A glutamate sits on a strand at one side of this binding site, a negative charge next to a largely nonpolar stretch of valine, phenylalanine and alanine. It belongs to the target, an Hsp20/alpha crystallin family protein from a Hydrogenedentes bacterium, and the binder is an antibody Fv. All structures and binding outcomes here are computational predictions, plausible guesses rather than measured results.

Target: MTACAPQVATRYLIPRVNVVDEAERVVIEAELPGVAKADLSLEVKDGELTLVGKRANATREGHYIMRERAFADYRRVFALSNAIDPTRIEAEMKDGLLTVTLHKTDRVKPRKINVN

Starting binder: VH: QVQLVQSGGEVKKPGASVKVSCKASGYTFTNSYISWVRQAPGQGLEWMGWINPRGGRTNYEQKFQGRVTMTTDTSTGTAYMELRSLTSDDTAVYYCARNLAYIGLGSPGGVFAVWGQGTTVTVSS VL: DIQLTQSPDSLAVSLGERATINCKSSQSLSYYSNYNDFLAWYQQKPGQPPKLLIYWASKRASGVPDRFSGSGSGTDFTLTISSLQAEDVAVYYCQQSYDETATFGGGTKVDIK

Predicted complex (target, then binder):
């Protein structure tokens, strides 16, 4: 009996992030508990950095009495400005923490300093 | 000078469609998302969706999914919003707005630093 | 979906006095560390498009007078007009940009008392 199948458009969780803006780079630290490195997708396309982390499903014994949080993969999209060089992006995954380093372009000119 | 100049007001009958244009100038058109926001008479601001001119990816507010189509023409720097199956509840001023990121990273939802002048759409029988 | 609730719906303030507008989010809009929260404030006068006042919760947009300030973090945010002027009569909206959507608060009408 297959009266109800899950929707393909399963909801995503939005990972918590820290974003650190430095002189020559921007560093994103994304919390992705339950995501193995092999299940991580990080793509730059059309001025967007798209993070997808598929969570490992652990087998659980028993039945849920109540489940307030659905099992879902992580997804977050960041819009990249022209200050970011899309060819110089580095990533490291360790212990459920993804660190993405976005290097700024050499063509970013100094801003004029406001004198108040 | 960054500007968004919208097409003129329109009067439509229920069941018709409307297509509003938004001509951008003063910046590289493909570097920013364009959002569409409407405002019914005496009501607040209602976000309808955005389009990324690079690649054409869209995100529509659930209320408009299936009735709205947002497109761009990168050769002219123009964004379009088409709303179909109009009812009197669609009577509103429709704005386009440019997402302006202050730093090198932002969210697609964006901060709307530059707005078009608005296009009044009146739906009446 | 992120919901924004503004209070009050309307506010009457004497010229030169302080106006305070609140915006509450159904979930946190914070990045941690050296970034501000993803909340913006707009001013809209009749017959005009909205005008950006504050972004990242507390940063004034270019050309916005010093009497406008934004504060708060997480879920609770405030727009303050420290000394109300006649040209400040308008409707004020908060707006989140934390996720891939944009959500506006319901607006707060500010009038001269």
């Amino acid at each position: 009996m297959t009266a109800c199948a899950p929707q393909v458009a399963t909801r995503y969780l939005i990972p918590r992030v820290n974003v650190v803006d430095e002189a020559e780079r921007v560093v994103i630290e994304a919390e992705l508990p339950g995501v193995a490195k092999a299940d991580l997708s990080l793509e730059v396309k059309d001025g967007e950095l798209t993070l997808v982390g598929k969570r490992a499903n652990a087998t659980r014994e028993g039945h849920y009495i109540m489940r307030e949080r659905a099992f879902a993969d992580y997804r977050r999209v960041f819009a990249l400005s022209n200050a970011i060089d899309p060819t110089r992006i580095e990533a490291e995954m360790k212990d459920g923490l993804l660190t993405v380093t976005l290097h700024k372009t050499d063509r970013v000119k100094p801003r004029k300093i406001n004198v108040n | 000078q960054v500007q968004l100049v919208q097409s003129g007001g329109e009067v439509k009958k229920p069941g018709a469609s409307v297509k509003v244009s938004c001509k951008a100038s003063g910046y590289t058109f493909t570097n920013s998302y364009i959002s569409w926001v409407r405002q019914a008479p005496g009501q607040g601001l209602e976000w309808m969706g955005w389009i990324n001119p690079r690649g054409g990816r869209t995100n529509y507010e659930q209320k408009f999914q299936g009735r709205v189509t947002m497109t761009t023409d990168t050769s002219t720097g123009t964004a379009y919003m088409e709303l179909r199956s109009l009812t009197s509840d669609d009577t509103a001023v429709y704005y386009c707005a440019r997402n302006l990121a202050y730093i090198g990273l932002g969210s697609p939802g964006g901060v709307f630093a530059v707005w078009g002048q608005g296009t009044t759409v009146t739906v009446s029988s | 979906d992120i919901q924004l609730t503004q209070s009050p719906d309307s506010l009457a303030v004497s010229l030169g006095e302080r106006a305070t507008i609140n915006c509450k989010s159904s979930q946190s809009l914070s990045y941690y560390s050296n970034y501000n929260d993803f909340l913006a404030w707009y001013q809209q006068k009749p017959g005009q498009p909205p005008k950006l006042l504050i972004y990242w919760a507390s940063k004034r947009a270019s050309g916005v007078p010093d009497r406008f300030s934004g504060s708060g973090s997480g879920t609770d945010f405030t727009l303050t007009i420290s000394s109300l002027q006649a040209e400040d009569v308008a409707v004020y909206y908060c707006q989140q940009s934390y996720d891939e959507t944009a959500t506006f608060g319901g607006g707060t009408k500010v009038d001269i008392k």

Numbering runs sequentially along each chain. Binder residues are marked heavy or light, while unmarked ones, like that glutamate, Glu48, are the target's. Each mutant is compared with the template, the best design so far.

## Mutant 1

Asparagine goes in place of heavy Tyr33, which hydrogen-bonds to Glu48 and rests against Ala79, and valine in place of heavy Gly106, whose backbone pairs with Ala79's. These mutations likely disfavor complex formation severely. The model cannot place the binder reliably. Asparagine may be too short to do the tyrosine's work, though either mutation could be responsible.

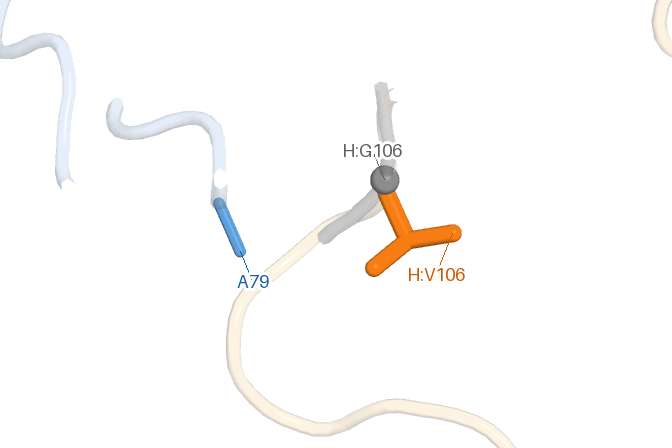
Valine in place of heavy Gly106 beside Ala79, with old side chains gray, new ones orange and target residues blue. In every panel, a dashed line is a polar contact in that particular model; the text goes by what most predictions agree on, which may be fewer bonds.

## Mutant 2

This mutant has asparagine in place of heavy Arg57, a salt-bridge partner of Glu48, and phenylalanine in place of light Tyr32, which touches Asn18. The binding outlook is likely very negative. No dependable pose emerges. Losing a charge pair seems costlier than losing a hydroxyl, which casts suspicion on the heavy-chain mutation.

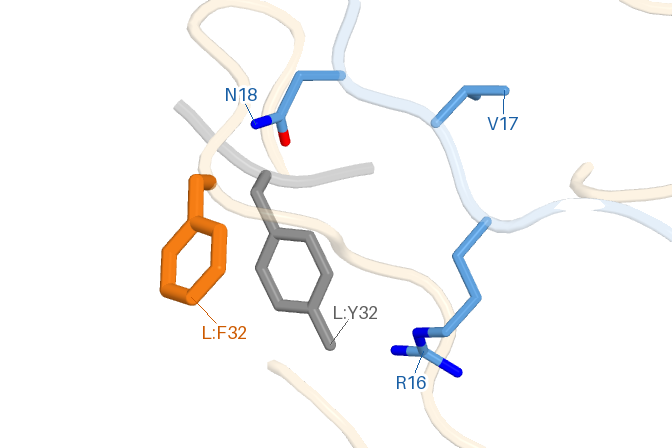
Phenylalanine in place of light Tyr32, with Arg16, Val17 and Asn18.

## Mutant 3

Glutamine stands in place of light Ser33, which grazes Asn18, and histidine in place of light Asn34, which brushes Val19 and Val20. Following these mutations, the binder is expected to bind less tightly. Neither newcomer keeps a lasting contact, but such faint losses hardly explain the decline.

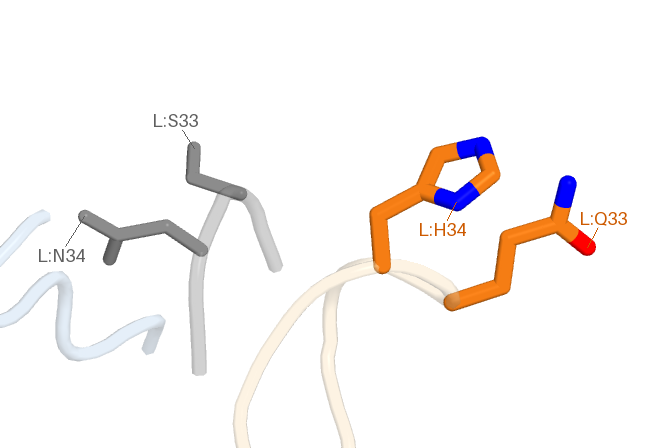
Glutamine in place of light Ser33 and histidine in place of light Asn34, with the old binder overlaid on the new pose and no target residue close enough to draw.

## Mutant 4

Here glutamate goes in place of heavy Tyr102, which has no consistent contact, and methionine in place of heavy Gly106, the backbone partner of Ala79. The predicted bond with the target is about as strong as the template's, so the template stays. The glutamate finds no partner and the methionine keeps the backbone hydrogen bond, which evidently does not require glycine.

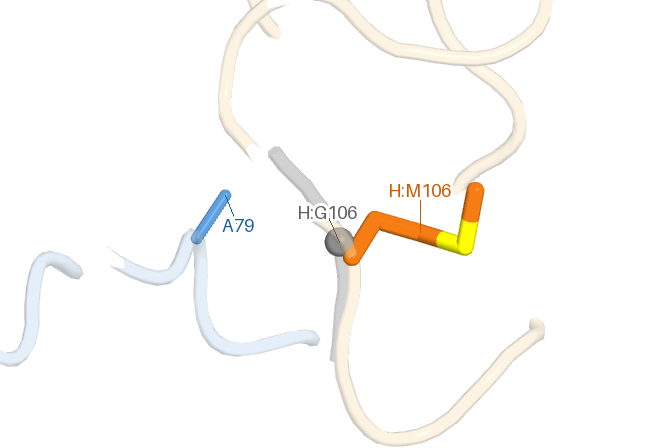
Methionine in place of heavy Gly106, beside Ala79.

## Mutant 5

Tryptophan goes in place of heavy Asn52, which hydrogen-bonds to Glu48 and the Asp46 backbone, and phenylalanine in place of light Leu29, which makes no stable contact. Under these mutations, predicted affinity goes up, and this becomes the template.

The tryptophan retains the Asp46 bond and lies against Gly47, Glu48 and Ala79, while the phenylalanine only skims Arg11 and Leu13. As the pose shifts, heavy Asn31 reaches Ser81 and Asn82, and light Tyr98 loses its bond to Arg76. A broad ring that also donates a hydrogen bond plausibly suits this patch of small residues.

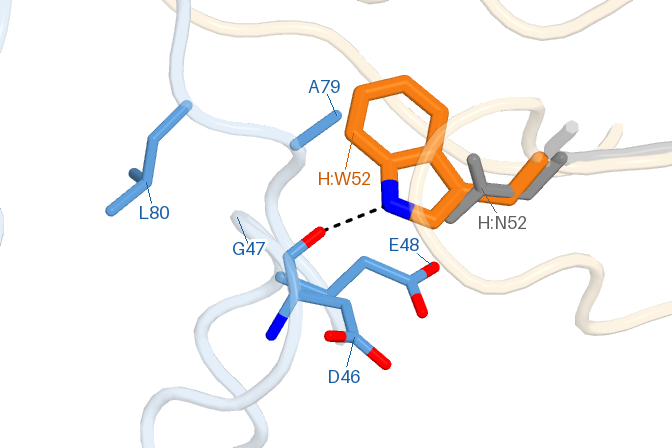
Tryptophan in place of heavy Asn52, with Asp46, Gly47, Glu48 and Ala79.

## Mutant 6

This mutant has glycine in place of heavy Ile103, which presses on Asp21, and leucine in place of light Tyr98, which meets Ile14. Introducing them raises the computed affinity, and both are carried forward. Leucine still meets Ile14, glycine just grazes Asp21 and Val26, and light Tyr35 gains contact with Val17. Removing a greasy side chain from beside a carboxylate may help, although the credit cannot be divided.

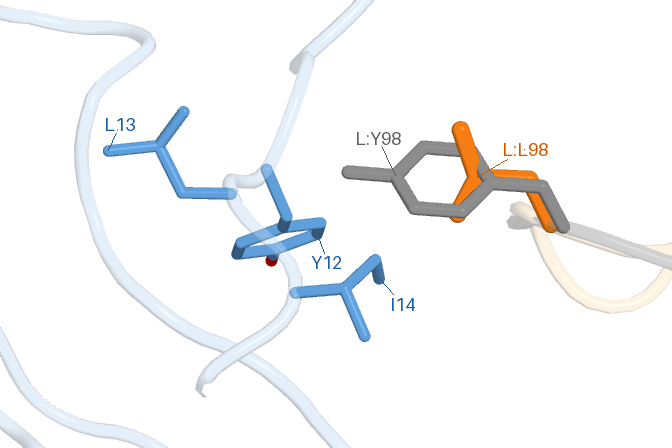
Leucine in place of light Tyr98, with Tyr12, Leu13 and Ile14.

## Mutant 7

Serine goes in place of heavy Trp52, which spans Asp46 to Glu48 and Ala79, and histidine in place of light Asn36, which touches Arg16 and bonds to the Val17 backbone. The pair likely disfavors complex formation strongly. Both positions lose contact, the pose moves, and heavy Asn31 and heavy Tyr33 give up some of their hold. Serine presumably cannot fill the ring's space, and the lost light-chain bond may add to the cost.

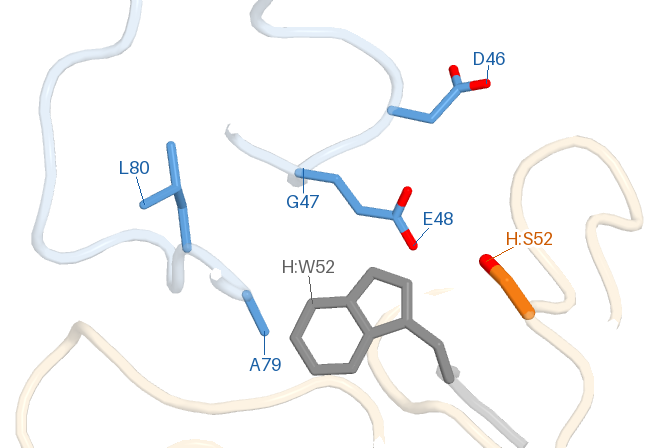
Serine in place of heavy Trp52, with Asp46, Gly47, Glu48 and Ala79.

## Mutant 8

Phenylalanine appears twice: in place of heavy Arg57, which pairs with Glu48 despite the like charge of nearby Arg75, and in place of light Tyr35, which lies on Val17 and Val19. The binding outlook is likely much poorer. The model settles on no trustworthy pose. As in mutant 2, a neutral residue replaces the arginine, suggesting that its salt bridge outweighs any repulsion.

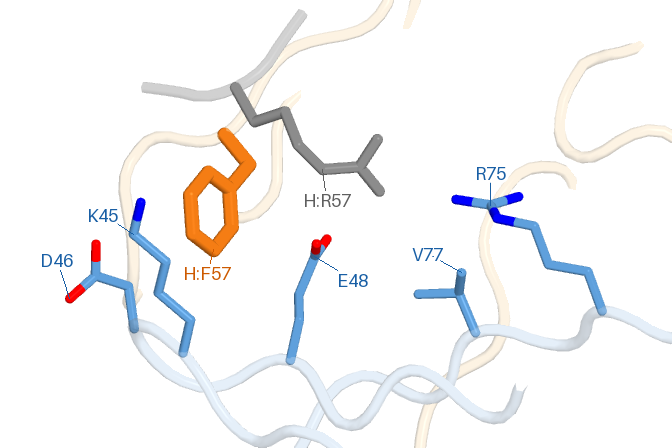
Phenylalanine in place of heavy Arg57, with Asp46, Glu48 and Arg75.

## Mutant 9

Phenylalanine goes in place of heavy Gly104, whose backbone pairs with Ser81's, and glutamine in place of light Tyr35, the neighbor of Val17 and Val19. This binder is predicted to bind about as tightly as the template, which is retained. The ring preserves the backbone bond and reaches Asp21, Val26, Ala83, Ile84 and Lys104. However, the glutamine disengages and heavy Leu105 leaves Val26, so gains and losses may cancel.

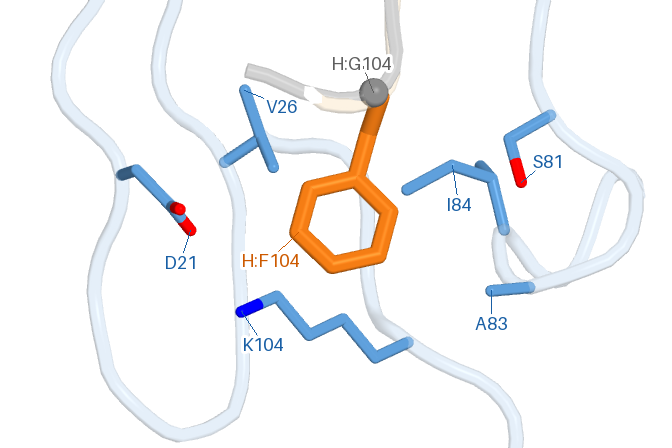
Phenylalanine in place of heavy Gly104, with Asp21, Val26, Ser81, Ala83, Ile84 and Lys104.

## Mutant 10

Asparagine stands in place of both heavy Tyr33, the partner of Glu48 and Ala79, and light Glu100, which forms a salt bridge with Arg75 and touches Val77. The modelled bond with the target is far weaker than the template's. No convincing pose remains. The mutation shared with mutant 1 is a natural suspect, but a charge pair disappears too.

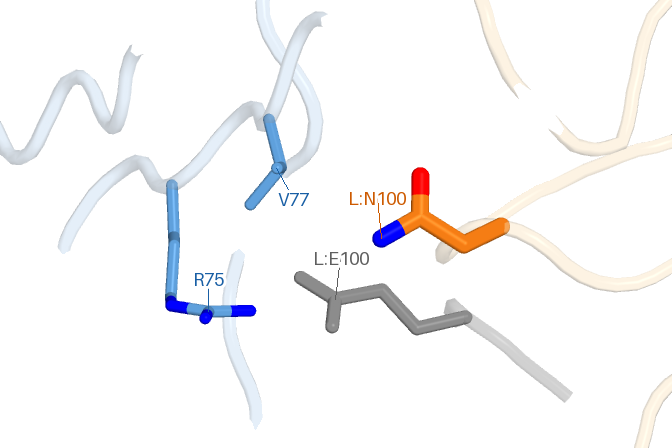
Asparagine in place of light Glu100, with Arg75 and Val77.

## Mutant 11

Tryptophan goes in place of heavy Arg54, which touches Asp46 and Gly47 and bonds to the Leu80 backbone, and alanine in place of heavy Gly104, paired with Ser81. Under these mutations, expected affinity goes down. Alanine keeps that pairing and adds Ile84. Tryptophan still touches Asp46 and Gly47 but misses Leu80, and light-chain contacts with Val17 and Arg76 lapse. Since phenylalanine fits at heavy position 104, losing the arginine is the likelier cause.

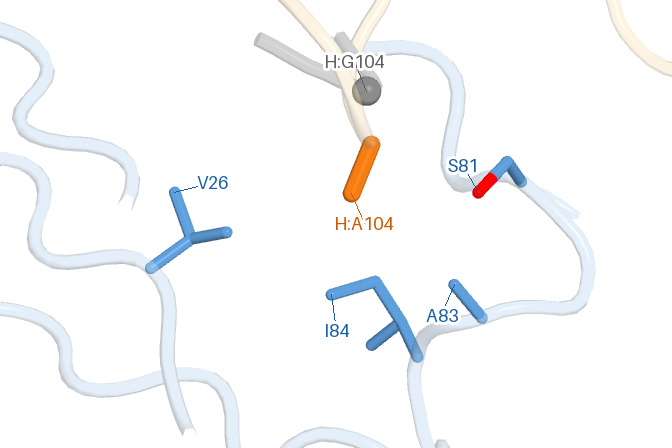
Alanine in place of heavy Gly104, with Val26, Ser81, Ala83 and Ile84.

## Mutant 12

This mutant has isoleucine in place of heavy Gly106, backbone-bonded to Ala79, and methionine in place of heavy Ser107, which only brushes Val77. Introducing them raises the predicted affinity, making this the template.

Isoleucine keeps the backbone bond and leans on Ala79 and Ser81, while methionine reaches Phe78. In the shifted pose, heavy Gly103 bonds to Asp21 and light Tyr32 meets Glu31. Together the new side chains probably bury more of the nonpolar strand. Isoleucine branches near the backbone as valine does, which points further toward the loss of heavy Tyr33 in mutant 1.

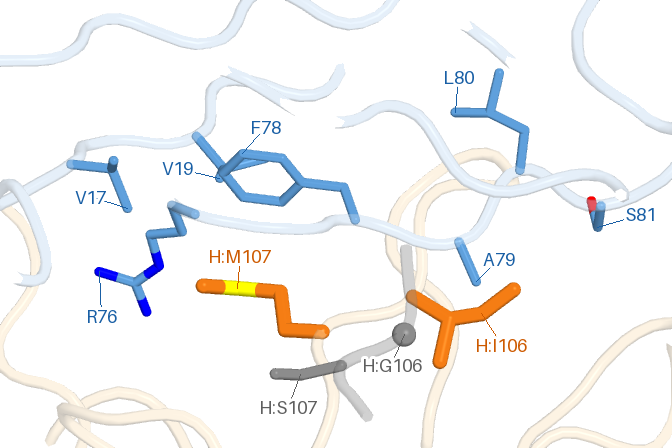
Isoleucine in place of heavy Gly106 and methionine in place of heavy Ser107, with Phe78, Ala79 and Ser81.

## Mutant 13

Tyrosine goes in place of light Phe29, which skims Arg16, and arginine in place of light Tyr32, which rests on Glu31. They likely leave complex formation about unchanged, and neither is kept. The tyrosine hydrogen-bonds to Arg16 and Arg76, and the arginine forms a salt bridge with Glu31. Such polar contacts may only repay the cost of displacing water.

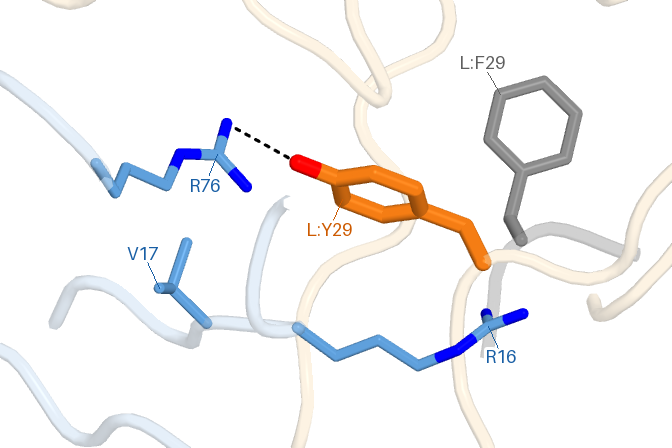
Tyrosine in place of light Phe29, with Arg16, Val17 and Arg76.

## Mutant 14

Glutamine goes in place of light Phe29, in faint contact with Arg16, and leucine in place of light Tyr32, the neighbor of Glu31. The binding outlook is likely neutral, so the template stands. Glutamine bonds to the Val17 backbone, and leucine loses touch with the target. With mutant 13, this suggests that both positions are permissive.

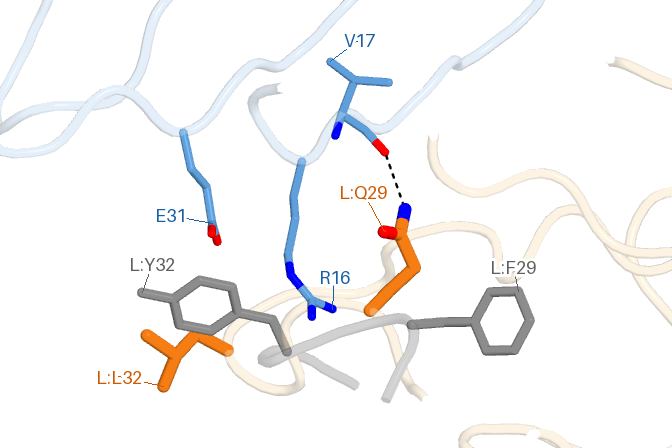
Glutamine in place of light Phe29 and leucine in place of light Tyr32, with Arg16, Val17 and Glu31.

## Mutant 15

Methionine goes in place of heavy Leu105, nestled among Val19, Val26, Ile28 and Phe78, and serine in place of light Asp99, which touches Ile14. The binder is predicted to bind about as tightly as the template, which again stays. Methionine trades Val26 for Leu102, and serine still touches Ile14. The pocket seems to accept either similarly sized nonpolar side chain.

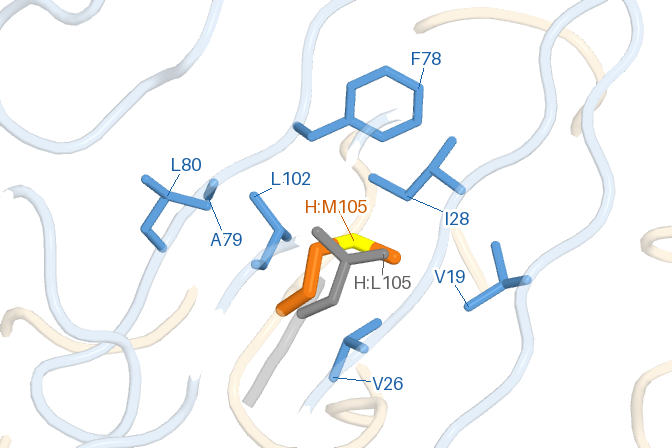
Methionine in place of heavy Leu105, with Val19, Val26, Ile28, Phe78 and Leu102.

## Mutant 16

This mutant has asparagine in place of heavy Tyr33 and lysine in place of heavy Trp52, two aromatics that contact Glu48 and Ala79. Its computed bond with the target is much weaker than the template's. The model finds no credible pose. Lysine could in principle pair with Glu48, but that apparently cannot make up for both rings.

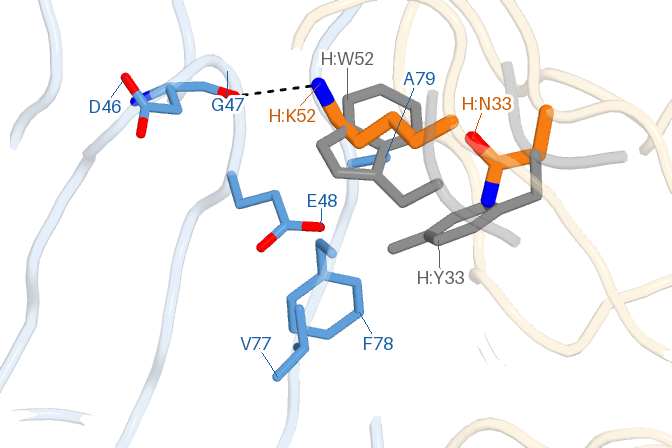
Asparagine in place of heavy Tyr33 and lysine in place of heavy Trp52, with Asp46, Glu48 and Ala79.

## Mutant 17

Serine goes in place of heavy Gly103, whose backbone bonds to Asp21, and glutamate in place of heavy Pro108, which sits on Val77. Under these mutations, predicted affinity drops steeply. Glutamate forms a salt bridge with Arg76 and touches Phe78, but serine loses contact and the pose shifts. The Ser81 backbone bond passes from heavy Gly104 to heavy Leu105, which leaves Val19 and Ile28. The loop seems to slip out of register, perhaps because glycine and proline set its shape.

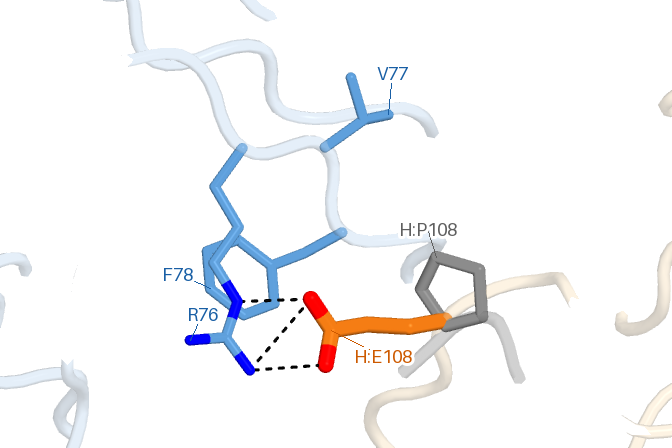
Glutamate in place of heavy Pro108, with Arg76, Val77 and Phe78.

## What the target wants

The best design overall is mutant 12, with a confidently modelled interface and predicted binding far better than the starting binder's. It carries heavy Trp52, Gly103, Ile106 and Met107, along with light Phe29 and Leu98.

Final binder: VH: QVQLVQSGGEVKKPGASVKVSCKASGYTFTNSYISWVRQAPGQGLEWMGWIWPRGGRTNYEQKFQGRVTMTTDTSTGTAYMELRSLTSDDTAVYYCARNLAYGGLIMPGGVFAVWGQGTTVTVSS VL: DIQLTQSPDSLAVSLGERATINCKSSQSFSYYSNYNDFLAWYQQKPGQPPKLLIYWASKRASGVPDRFSGSGSGTDFTLTISSLQAEDVAVYYCQQSLDETATFGGGTKVDIK

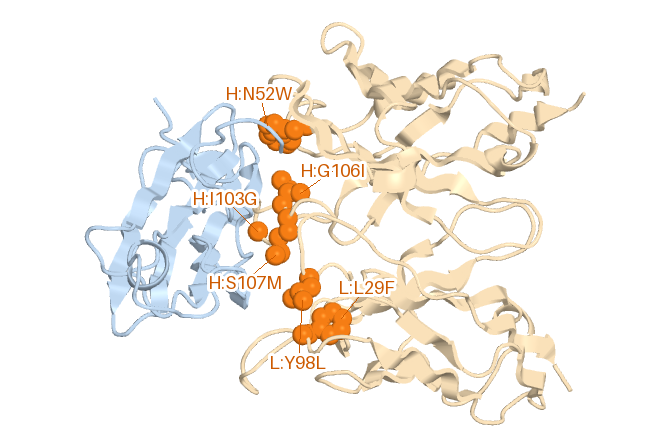
The whole final complex, with the target pale blue, the binder pale orange and side chains that differ from the start as orange spheres.

Around Glu48, the predictions favor a hydrogen-bonding tyrosine at heavy position 33, a broad tryptophan at heavy 52 and a positive arginine at heavy 57, with arginine also preferred at heavy 54. Along Val77 to Ser81, they favor a heavy-chain loop that pairs its backbone with the target through positions 104 and 106, puts leucine or methionine at 105 into the nonpolar pocket, and offers hydrophobic side chains at 106 and 107. Light positions 29 and 32 allow considerable freedom.

Because mutations came in pairs, these assignments remain inferences. They argue against shrinking the aromatics near Glu48, neutralizing heavy Arg57, or replacing heavy Gly103 and heavy Pro108 together. Extra salt bridges bring no predicted gain in these mutants, and one cannot be counted on to rescue a displaced loop.